The target is a bacterial aromatic amino acid beta-eliminating lyase/threonine aldolase domain-containing protein.

Target sequence: MLRKHGAEGLRNRLRRDLANAQWLKQQVDAEAHWERVAPVPLQTVCVRYHPPGMSTEQANQHMQNWVQRINESGKAYLTPAMLKQRWMVRVSIGSLLTEREDVTAVWELMKSEARR

Starting minibinder: SDEEPLEEIVEYLKELFEESYPDFVKAFFDEDDGVTEDNASDEDWDEAEEAWEQFEEDMDNYIEALREEFLNQ

Structure prediction before any mutation:
Amino acid sequence: MLRKHGAEGLRNRLRRDLANAQWLKQQVDAEAHWERVAPVPLQTVCVRYHPPGMSTEQANQHMQNWVQRINESGKAYLTPAMLKQRWMVRVSIGSLLTEREDVTAVWELMKSEARR
Amino acid sequence: SDEEPLEEIVEYLKELFEESYPDFVKAFFDEDDGVTEDNASDEDWDEAEEAWEQFEEDMDNYIEALREEFLNQ
Repeated sequence: MLRKHGAEGLRNRLRRDLANAQWLKQQVDAEAHWERVAPVPLQTVCVRYHPPGMSTEQANQHMQNWVQRINESGKAYLTPAMLKQRWMVRVSIGSLLTEREDVTAVWELMKSEARR
Repeated sequence: SDEEPLEEIVEYLKELFEESYPDFVKAFFDEDDGVTEDNASDEDWDEAEEAWEQFEEDMDNYIEALREEFLNQ
């Protein structure tokens, strides 16, 4: 049995990662001024922060600023994307973000930095 | 073989991702400007496909992480 018992471990990791992604999707969907910009079939949640009173260009620059602060801190890495002239970030679960508490901490960090 | 369970998981992930393609593409059309699957231009499709490819890269990176973990067990 070369590595067959590890397959259940991988399935459990997959179930955990997908559940955490669905949880984050629900948090984003419930939070004012945040938008989940794509379906979440796997482990990546794509989001944008656009509060009232900002133009698209202002929201893009604001996101670039707070996302850069998070990425430079080393606490997480949020993958930038530009889709339809709207700047957004892809939050991928299953590498640095493995447990619910990790995902929760990053979501709280995103909210606090985005309000600055 | 010892890699068969890993390859089954990878194939399942790829199927889940590929099955989401219509919903992904539609998410990137500008519904507020009236762009739908029925009237989308070649440029609208190209932008949606570019977005899809970015998510495909995310899936590929996740699969690579699973492979590394499996091989290190």

Every structure and binding outcome here is a prediction from a modelled interface, and none has been measured.

## Trial 1

Binder F24 rests against target A38, P39 and P41, while binder L71 has no steady contact. What does F24D+L71H do?

Result: The modelled interaction gets much weaker, with no reliable bound arrangement, so the starting design remains the current lead. A charged aspartate probably suits this nonpolar patch poorly, though neither replacement is tested alone.

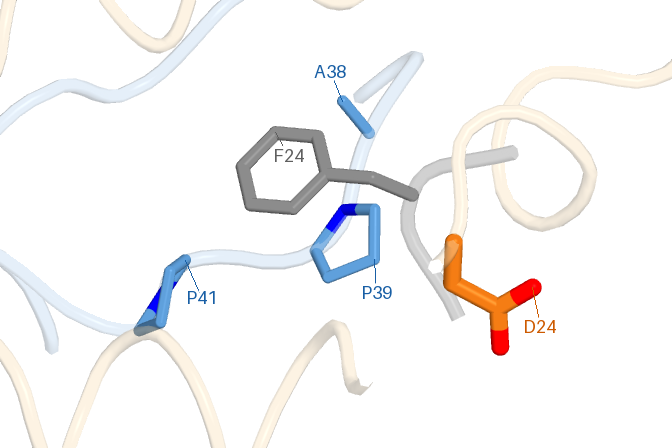
F24D overlaid on the earlier pose near target A38, P39 and P41, with the old side chain gray, the new one orange and target residues blue. Only one of the repeated predictions is pictured each time, with dashes for its possible hydrogen bonds; the discussion ignores those that don't recur across predictions.

## Trial 2

Binder D23 touches target P39, binder D30 grazes target K84, and binder L71 has no regular partner. How does D23M+D30Q+L71W fare?

Result: It is predicted to impair binding severely, and the binder cannot be placed with confidence. The modest original contacts do not explain so large a loss.

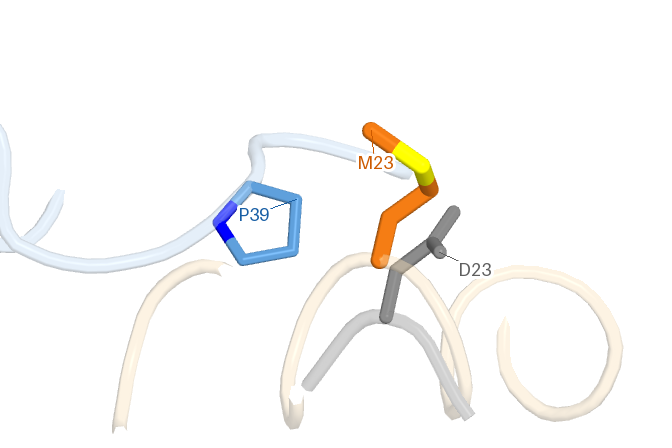
D23M beside target P39.

## Trial 3

Binder L16 lies against target L42, and binder F70 covers target G6 and L10. What follows from L16Q+F70I?

Result: The modelled interaction gets weaker. Q16 only brushes target P41 and L42, while I70 meets target L2 in place of G6 and L10. A polar amide and a smaller side chain likely cover these nonpolar surfaces less well.

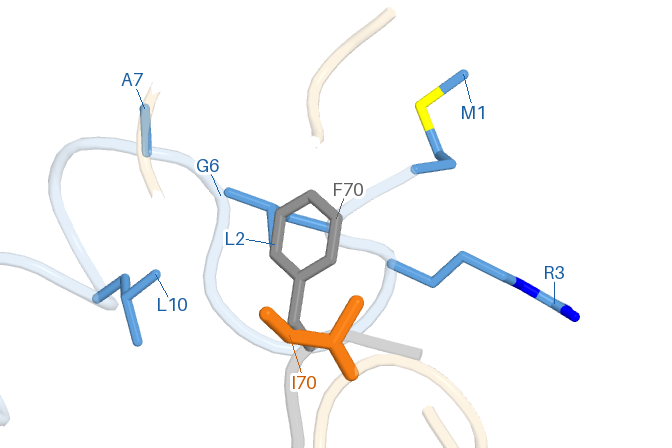
F70I near target L2, G6, A7 and L10.

## Trial 4

Binder L13, A27 and M59 contact target L14, A38 and L42, respectively. What happens when L13Y+A27L+M59Y enlarges all three?

Result: The set is predicted to weaken binding. Y13 additionally reaches target L42, L27 adds target P39, and Y59 stays on target L42. However, binder F24 loses target A38 and P41, suggesting that the added bulk displaces existing packing.

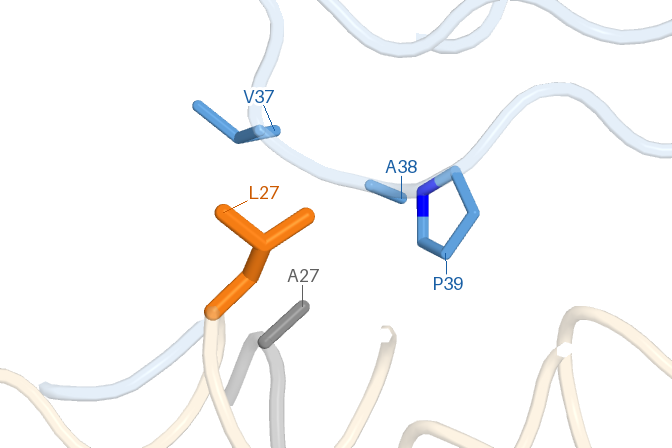
A27L alongside target V37, A38 and P39.

## Trial 5

In the binder's second helix, L66 sits against target L10 and R13, while binder L71 makes no lasting contact. Does L66F+L71R help or hurt?

Result: The pair is predicted to impair binding. F66 adds target L14 and R71 finds no partner, while binder E69 stops packing against target R13. The ring may shift the helix end, but the contacts leave the cause uncertain.

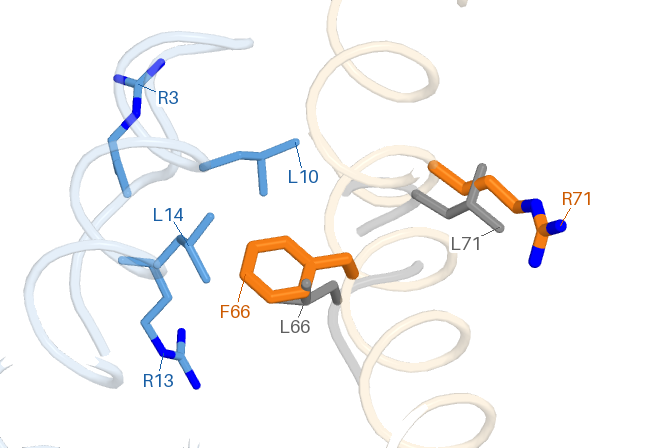
L66F+L71R with target R3, L10, R13 and L14.

## Trial 6

Binder I9 touches target L10 and R11, binder M59 meets target L42, and binder F70 lies over target G6 and L10. What comes of I9K+M59R+F70Y?

Result: Predicted binding weakens sharply, and no dependable pose emerges. A plausible cause is placing positive charges against target leucines, with K9 also near target R11.

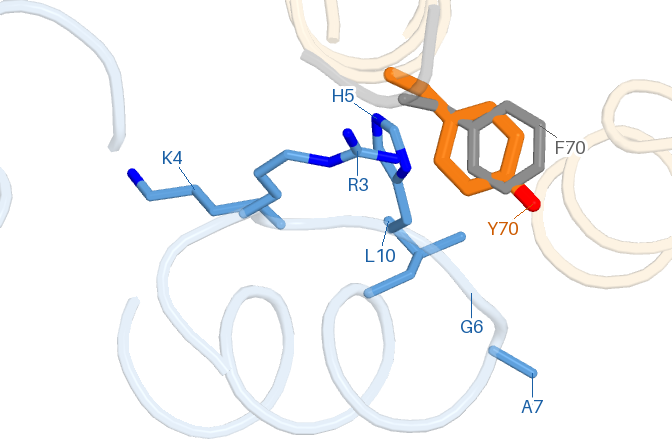
F70Y near target G6, A7 and L10.

## Trial 7

Binder L6 grazes target L10, binder I9 contacts target L10 and R11, and binder E69 forms a salt bridge with target R13. What is the effect of L6K+I9R+E69D?

Result: The modelled interaction gets far weaker, leaving the binder's placement uncertain. As in trial 6, positive side chains probably fit badly on a leucine surface bordered by arginines.

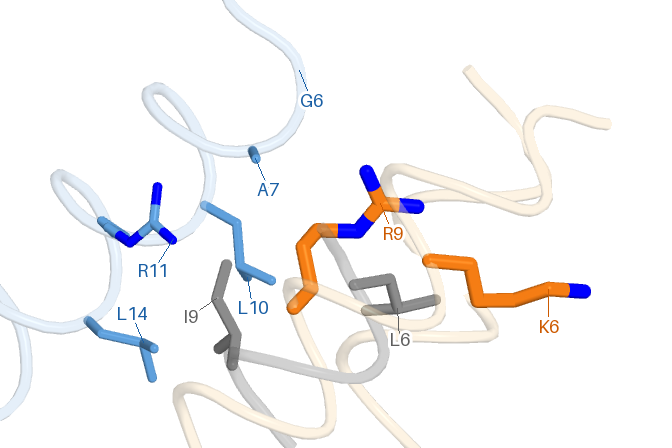
L6K+I9R facing target A7, L10, R11 and L14.

## Trial 8

Binder Y62 nestles against target L14, D17 and Q43, hydrogen bonding to D17. The backbone of binder F29 bonds to target K84, and binder E69 pairs with target R13. How does F29N+Y62I+E69F compare?

Result: It is predicted to weaken binding greatly, with no convincing pose. Isoleucine cannot supply tyrosine's hydrogen bond, and phenylalanine cannot form a salt bridge, so both losses may contribute.

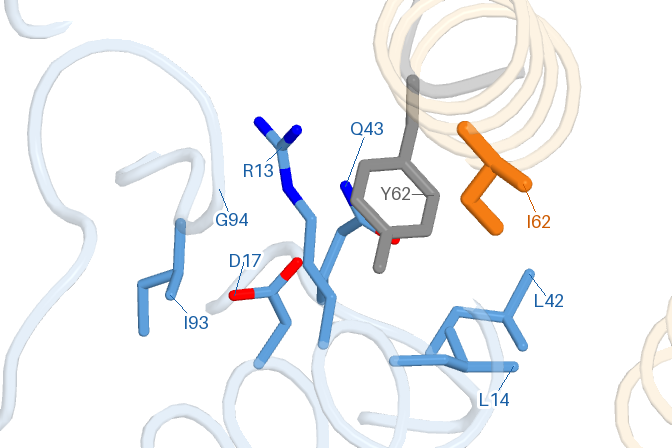
Y62I among target L14, D17, Q43 and G94.

## Trial 9

Binder S1 has no steady partner, and binder E8 only skims target R11. What does S1N+E8L bring?

Result: Predicted binding is essentially unchanged, and the current lead stays. Neither new residue holds a contact, which probably explains the tolerance despite small shifts elsewhere.

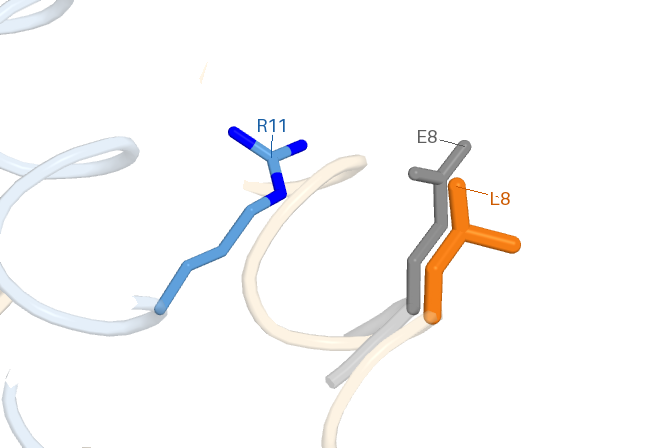
E8L beside target R11.

## Trial 10

Binder F24 covers target A38, P39 and P41, binder F28 touches target L83, and binder E69 pairs with target R13. Where does F24Q+F28V+E69R take the design?

Result: The modelled interaction gets much weaker. Q24 keeps only target P39, while V28 still touches target L83. R69 bonds to target D17 and the G94 backbone but sits near the positive target R13. Repulsion and the loss of aromatic surface may outweigh the new bonds.

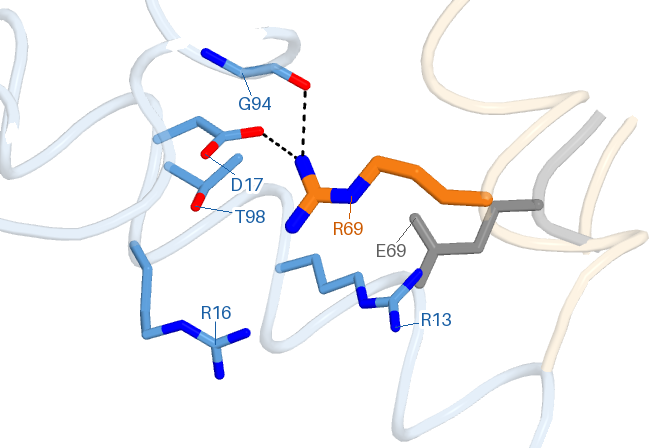
E69R with target R13, D17 and G94.

## Trial 11

Binder F24 lies on target A38, P39 and P41, whereas binder E31 and the loop residue A40 lack steady contacts. What does F24Y+E31L+A40G change?

Result: The set is predicted to strengthen binding and becomes the current lead. Y24 touches target P39, and G40 has no partner. L31 settles against target L83 and K84 and makes a backbone hydrogen bond to target R86, while binder D32 gains a salt bridge to target K84. This added grip is the likeliest explanation, although no replacement is isolated.

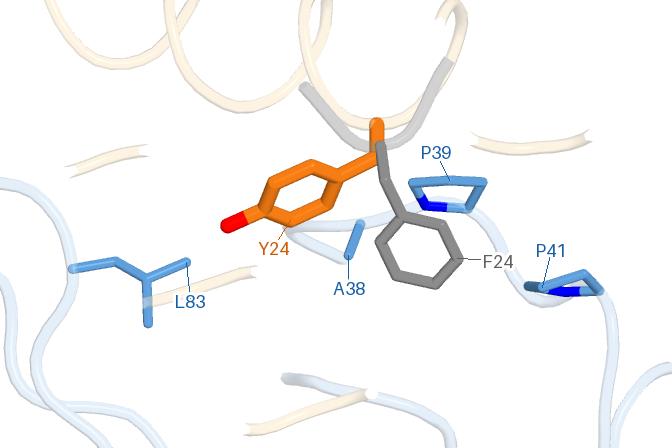
F24Y near target A38, P39, P41 and L83.

## Trial 12

Binder L16 contacts target L42, and binder L31 engages target L83, K84 and R86. Binder D58 touches target T44, bonds through backbone to target Q43 and forms a salt bridge with target R90. How does L16F+L31Q+D58L turn out?

Result: It is predicted to impair binding heavily, and no trustworthy pose is found. Removing the charge opposite target R90 and making position 31 polar could each be costly.

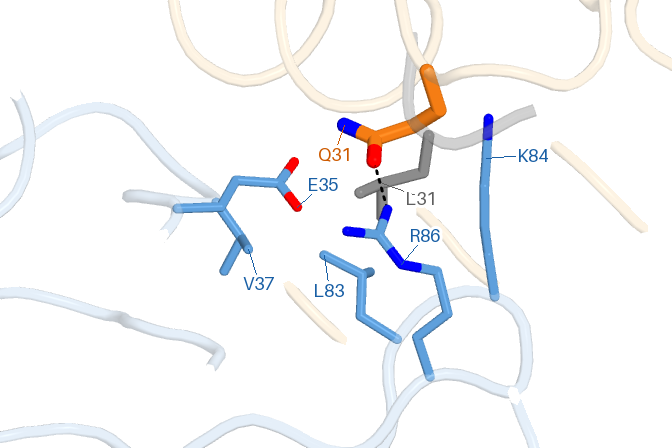
L31Q among target V37, L83, K84 and R86.

## Trial 13

Binder D23 rests on target P39, and binder E69 both packs and pairs with target R13. What happens with D23I+E69D?

Result: The modelled interaction gets far weaker. I23 still touches target P39, and the shorter D69 keeps the salt bridge without the packing. Binder L13 also loses target L42. These small changes do not reveal which replacement is responsible.

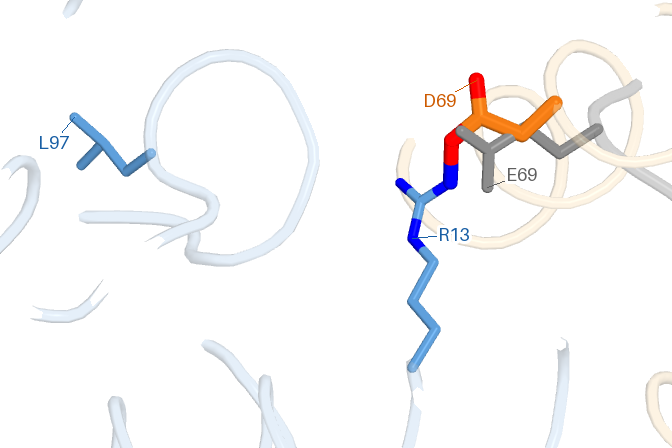
E69D near target R13 and L97.

## Trial 14

Binder Q54 hydrogen bonds to target R90, binder M59 touches target L42, and binder E69 pairs with target R13. What should we expect from Q54A+M59L+E69D?

Result: The combination is predicted to improve binding, and all three replacements enter the current lead. A54 only grazes target R90, L59 stays on target L42, and D69 keeps its salt bridge while touching target L2 and R13. Binder F55 gains target T44. The second helix may seat better. Since E69D appears here too, it is unlikely to explain trial 13 by itself.

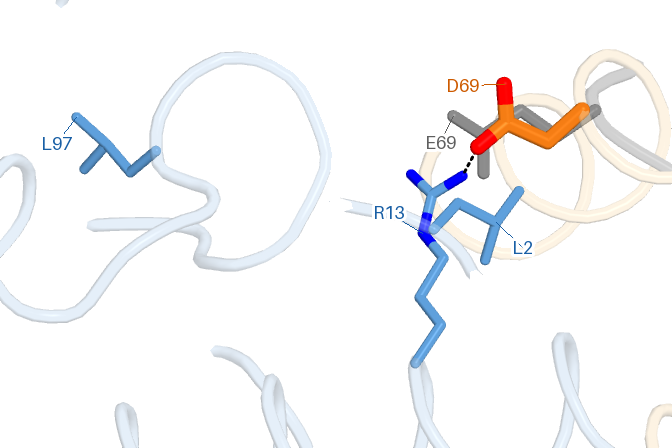
E69D with target L2, R13 and L97.

## Trial 15

Binder E8 brushes target R11, and binder D23 contacts target P39. How does E8I+D23I affect the current lead?

Result: Predicted binding weakens. I8 has no steady contact and I23 stays on target P39, so the contacts offer little explanation. Every variant replacing binder D23 has lost ground, hinting that aspartate matters there, though it is never changed alone.

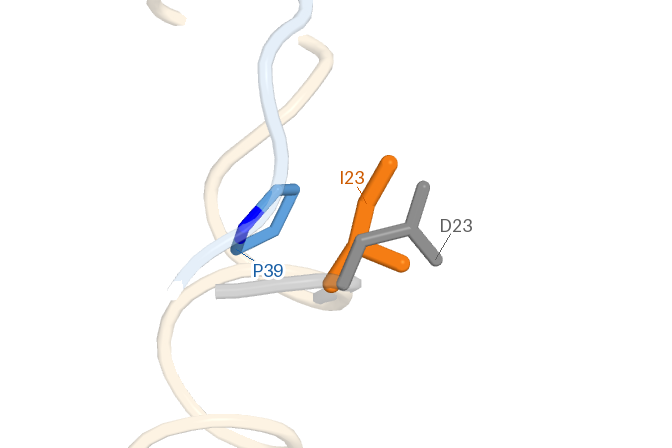
D23I beside target P39.

## Trial 16

Neither binder Y12, in the first helix, nor binder D33, in the following loop, holds a steady target contact. What does Y12M+D33P do?

Result: The modelled interaction gets stronger, and both replacements join the current lead. M12 lightly meets target L14, and P33 skims target R86. Binder F17 loses target L42, and binder D32 loses its salt bridge to target K84. Proline might steady the loop, but the contacts do not account for the gain.

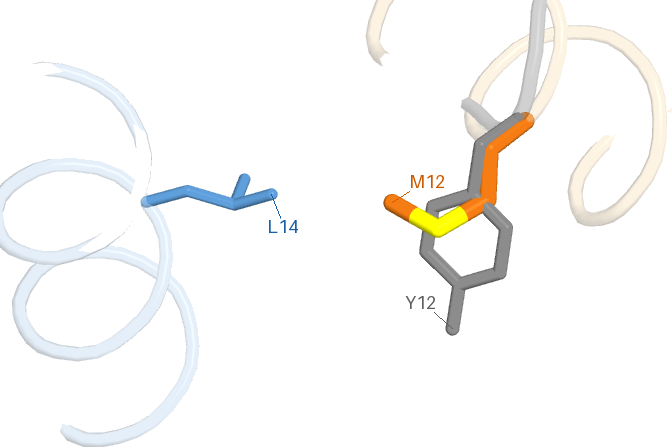
Y12M beside target L14.

## Trial 17

Binder L6 now sits against target L10, and binder L66 against target L10 and R13. Binder E47 touches target L83 and K84, hydrogen bonding to the latter's backbone. What follows from L6D+E47D+L66M?

Result: The set is predicted to weaken binding greatly. D6 scarcely reaches target L10, and M66 loses target R13. D47 gains a salt bridge to target K84 but gives up the backbone bond and target L83. The new charge pair apparently cannot repay the lost packing.

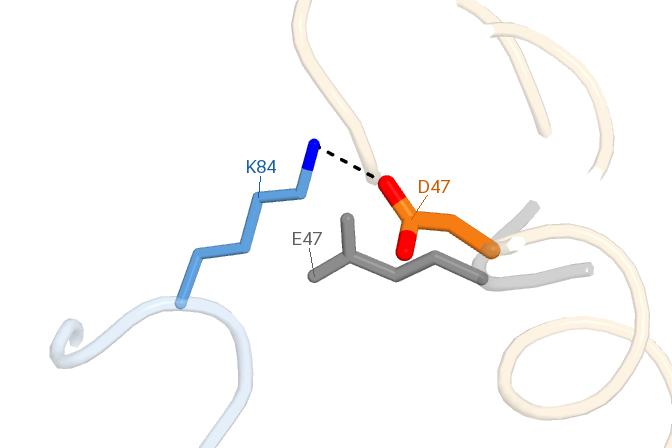
E47D near target K84, with the old binder overlaid on the new pose.

## Trial 18

Binder S20 touches target P41, while binder E47 lies along target L83 and K84 and bonds to the K84 backbone. How does S20W+E47V fare?

Result: The modelled interaction gets much weaker. Both new residues keep their packing partners, but valine cannot make the side-chain hydrogen bond. Binder D23 loses target P39, and binder L31 loses target V37 and K84. The missing bond, tryptophan's bulk or both may unsettle this region.

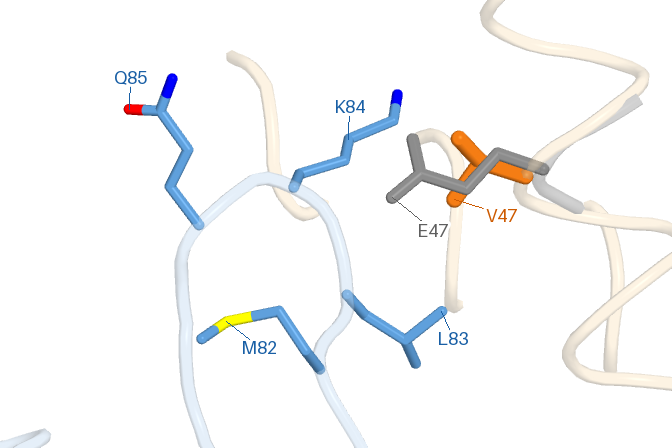
E47V with target M82, L83, K84 and Q85.

## What this target wants

The best design comes from trial 16 and carries Y12M+F24Y+E31L+D33P+A40G+Q54A+M59L+E69D. Its interface is confidently modelled, and its predicted binding is far stronger than the starting design's.

Final sequence: SDEEPLEEIVEMLKELFEESYPDYVKAFFDLDPGVTEDNGSDEDWDEAEEAWEAFEEDLDNYIEALREDFLNQ

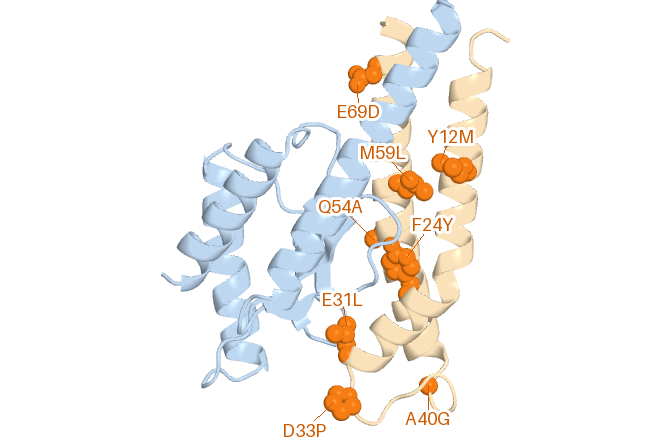
The final complex, with the target pale blue, the binder pale orange and side chains that differ from the start as orange spheres.

The predictions favor nonpolar side chains at binder positions 6, 9, 13, 66 and 70 along the target helix bearing L10 and L14, and leucines at 16 and 59 against target L42. They also favor an aromatic ring at 24 over target A38, P39 and P41, and leucine at 31 beside target L83 and K84. The best design retains binder F28 on target L83 and binder F55 against target T44, C46 and R90.

Around this packing, the favored polar pairs are binder D58 with target R90, an acid at binder 69 with target R13, binder Y62 with target D17, and binder E47 with the backbone of target K84. Keeping binder D23 and a small residue at 20 also looks prudent.

The predictions argue against charges on the nonpolar face, a positive residue opposite target R13, and extra bulk where packing is already established. Because the replacements always come in groups, each preference for a single position remains an inference.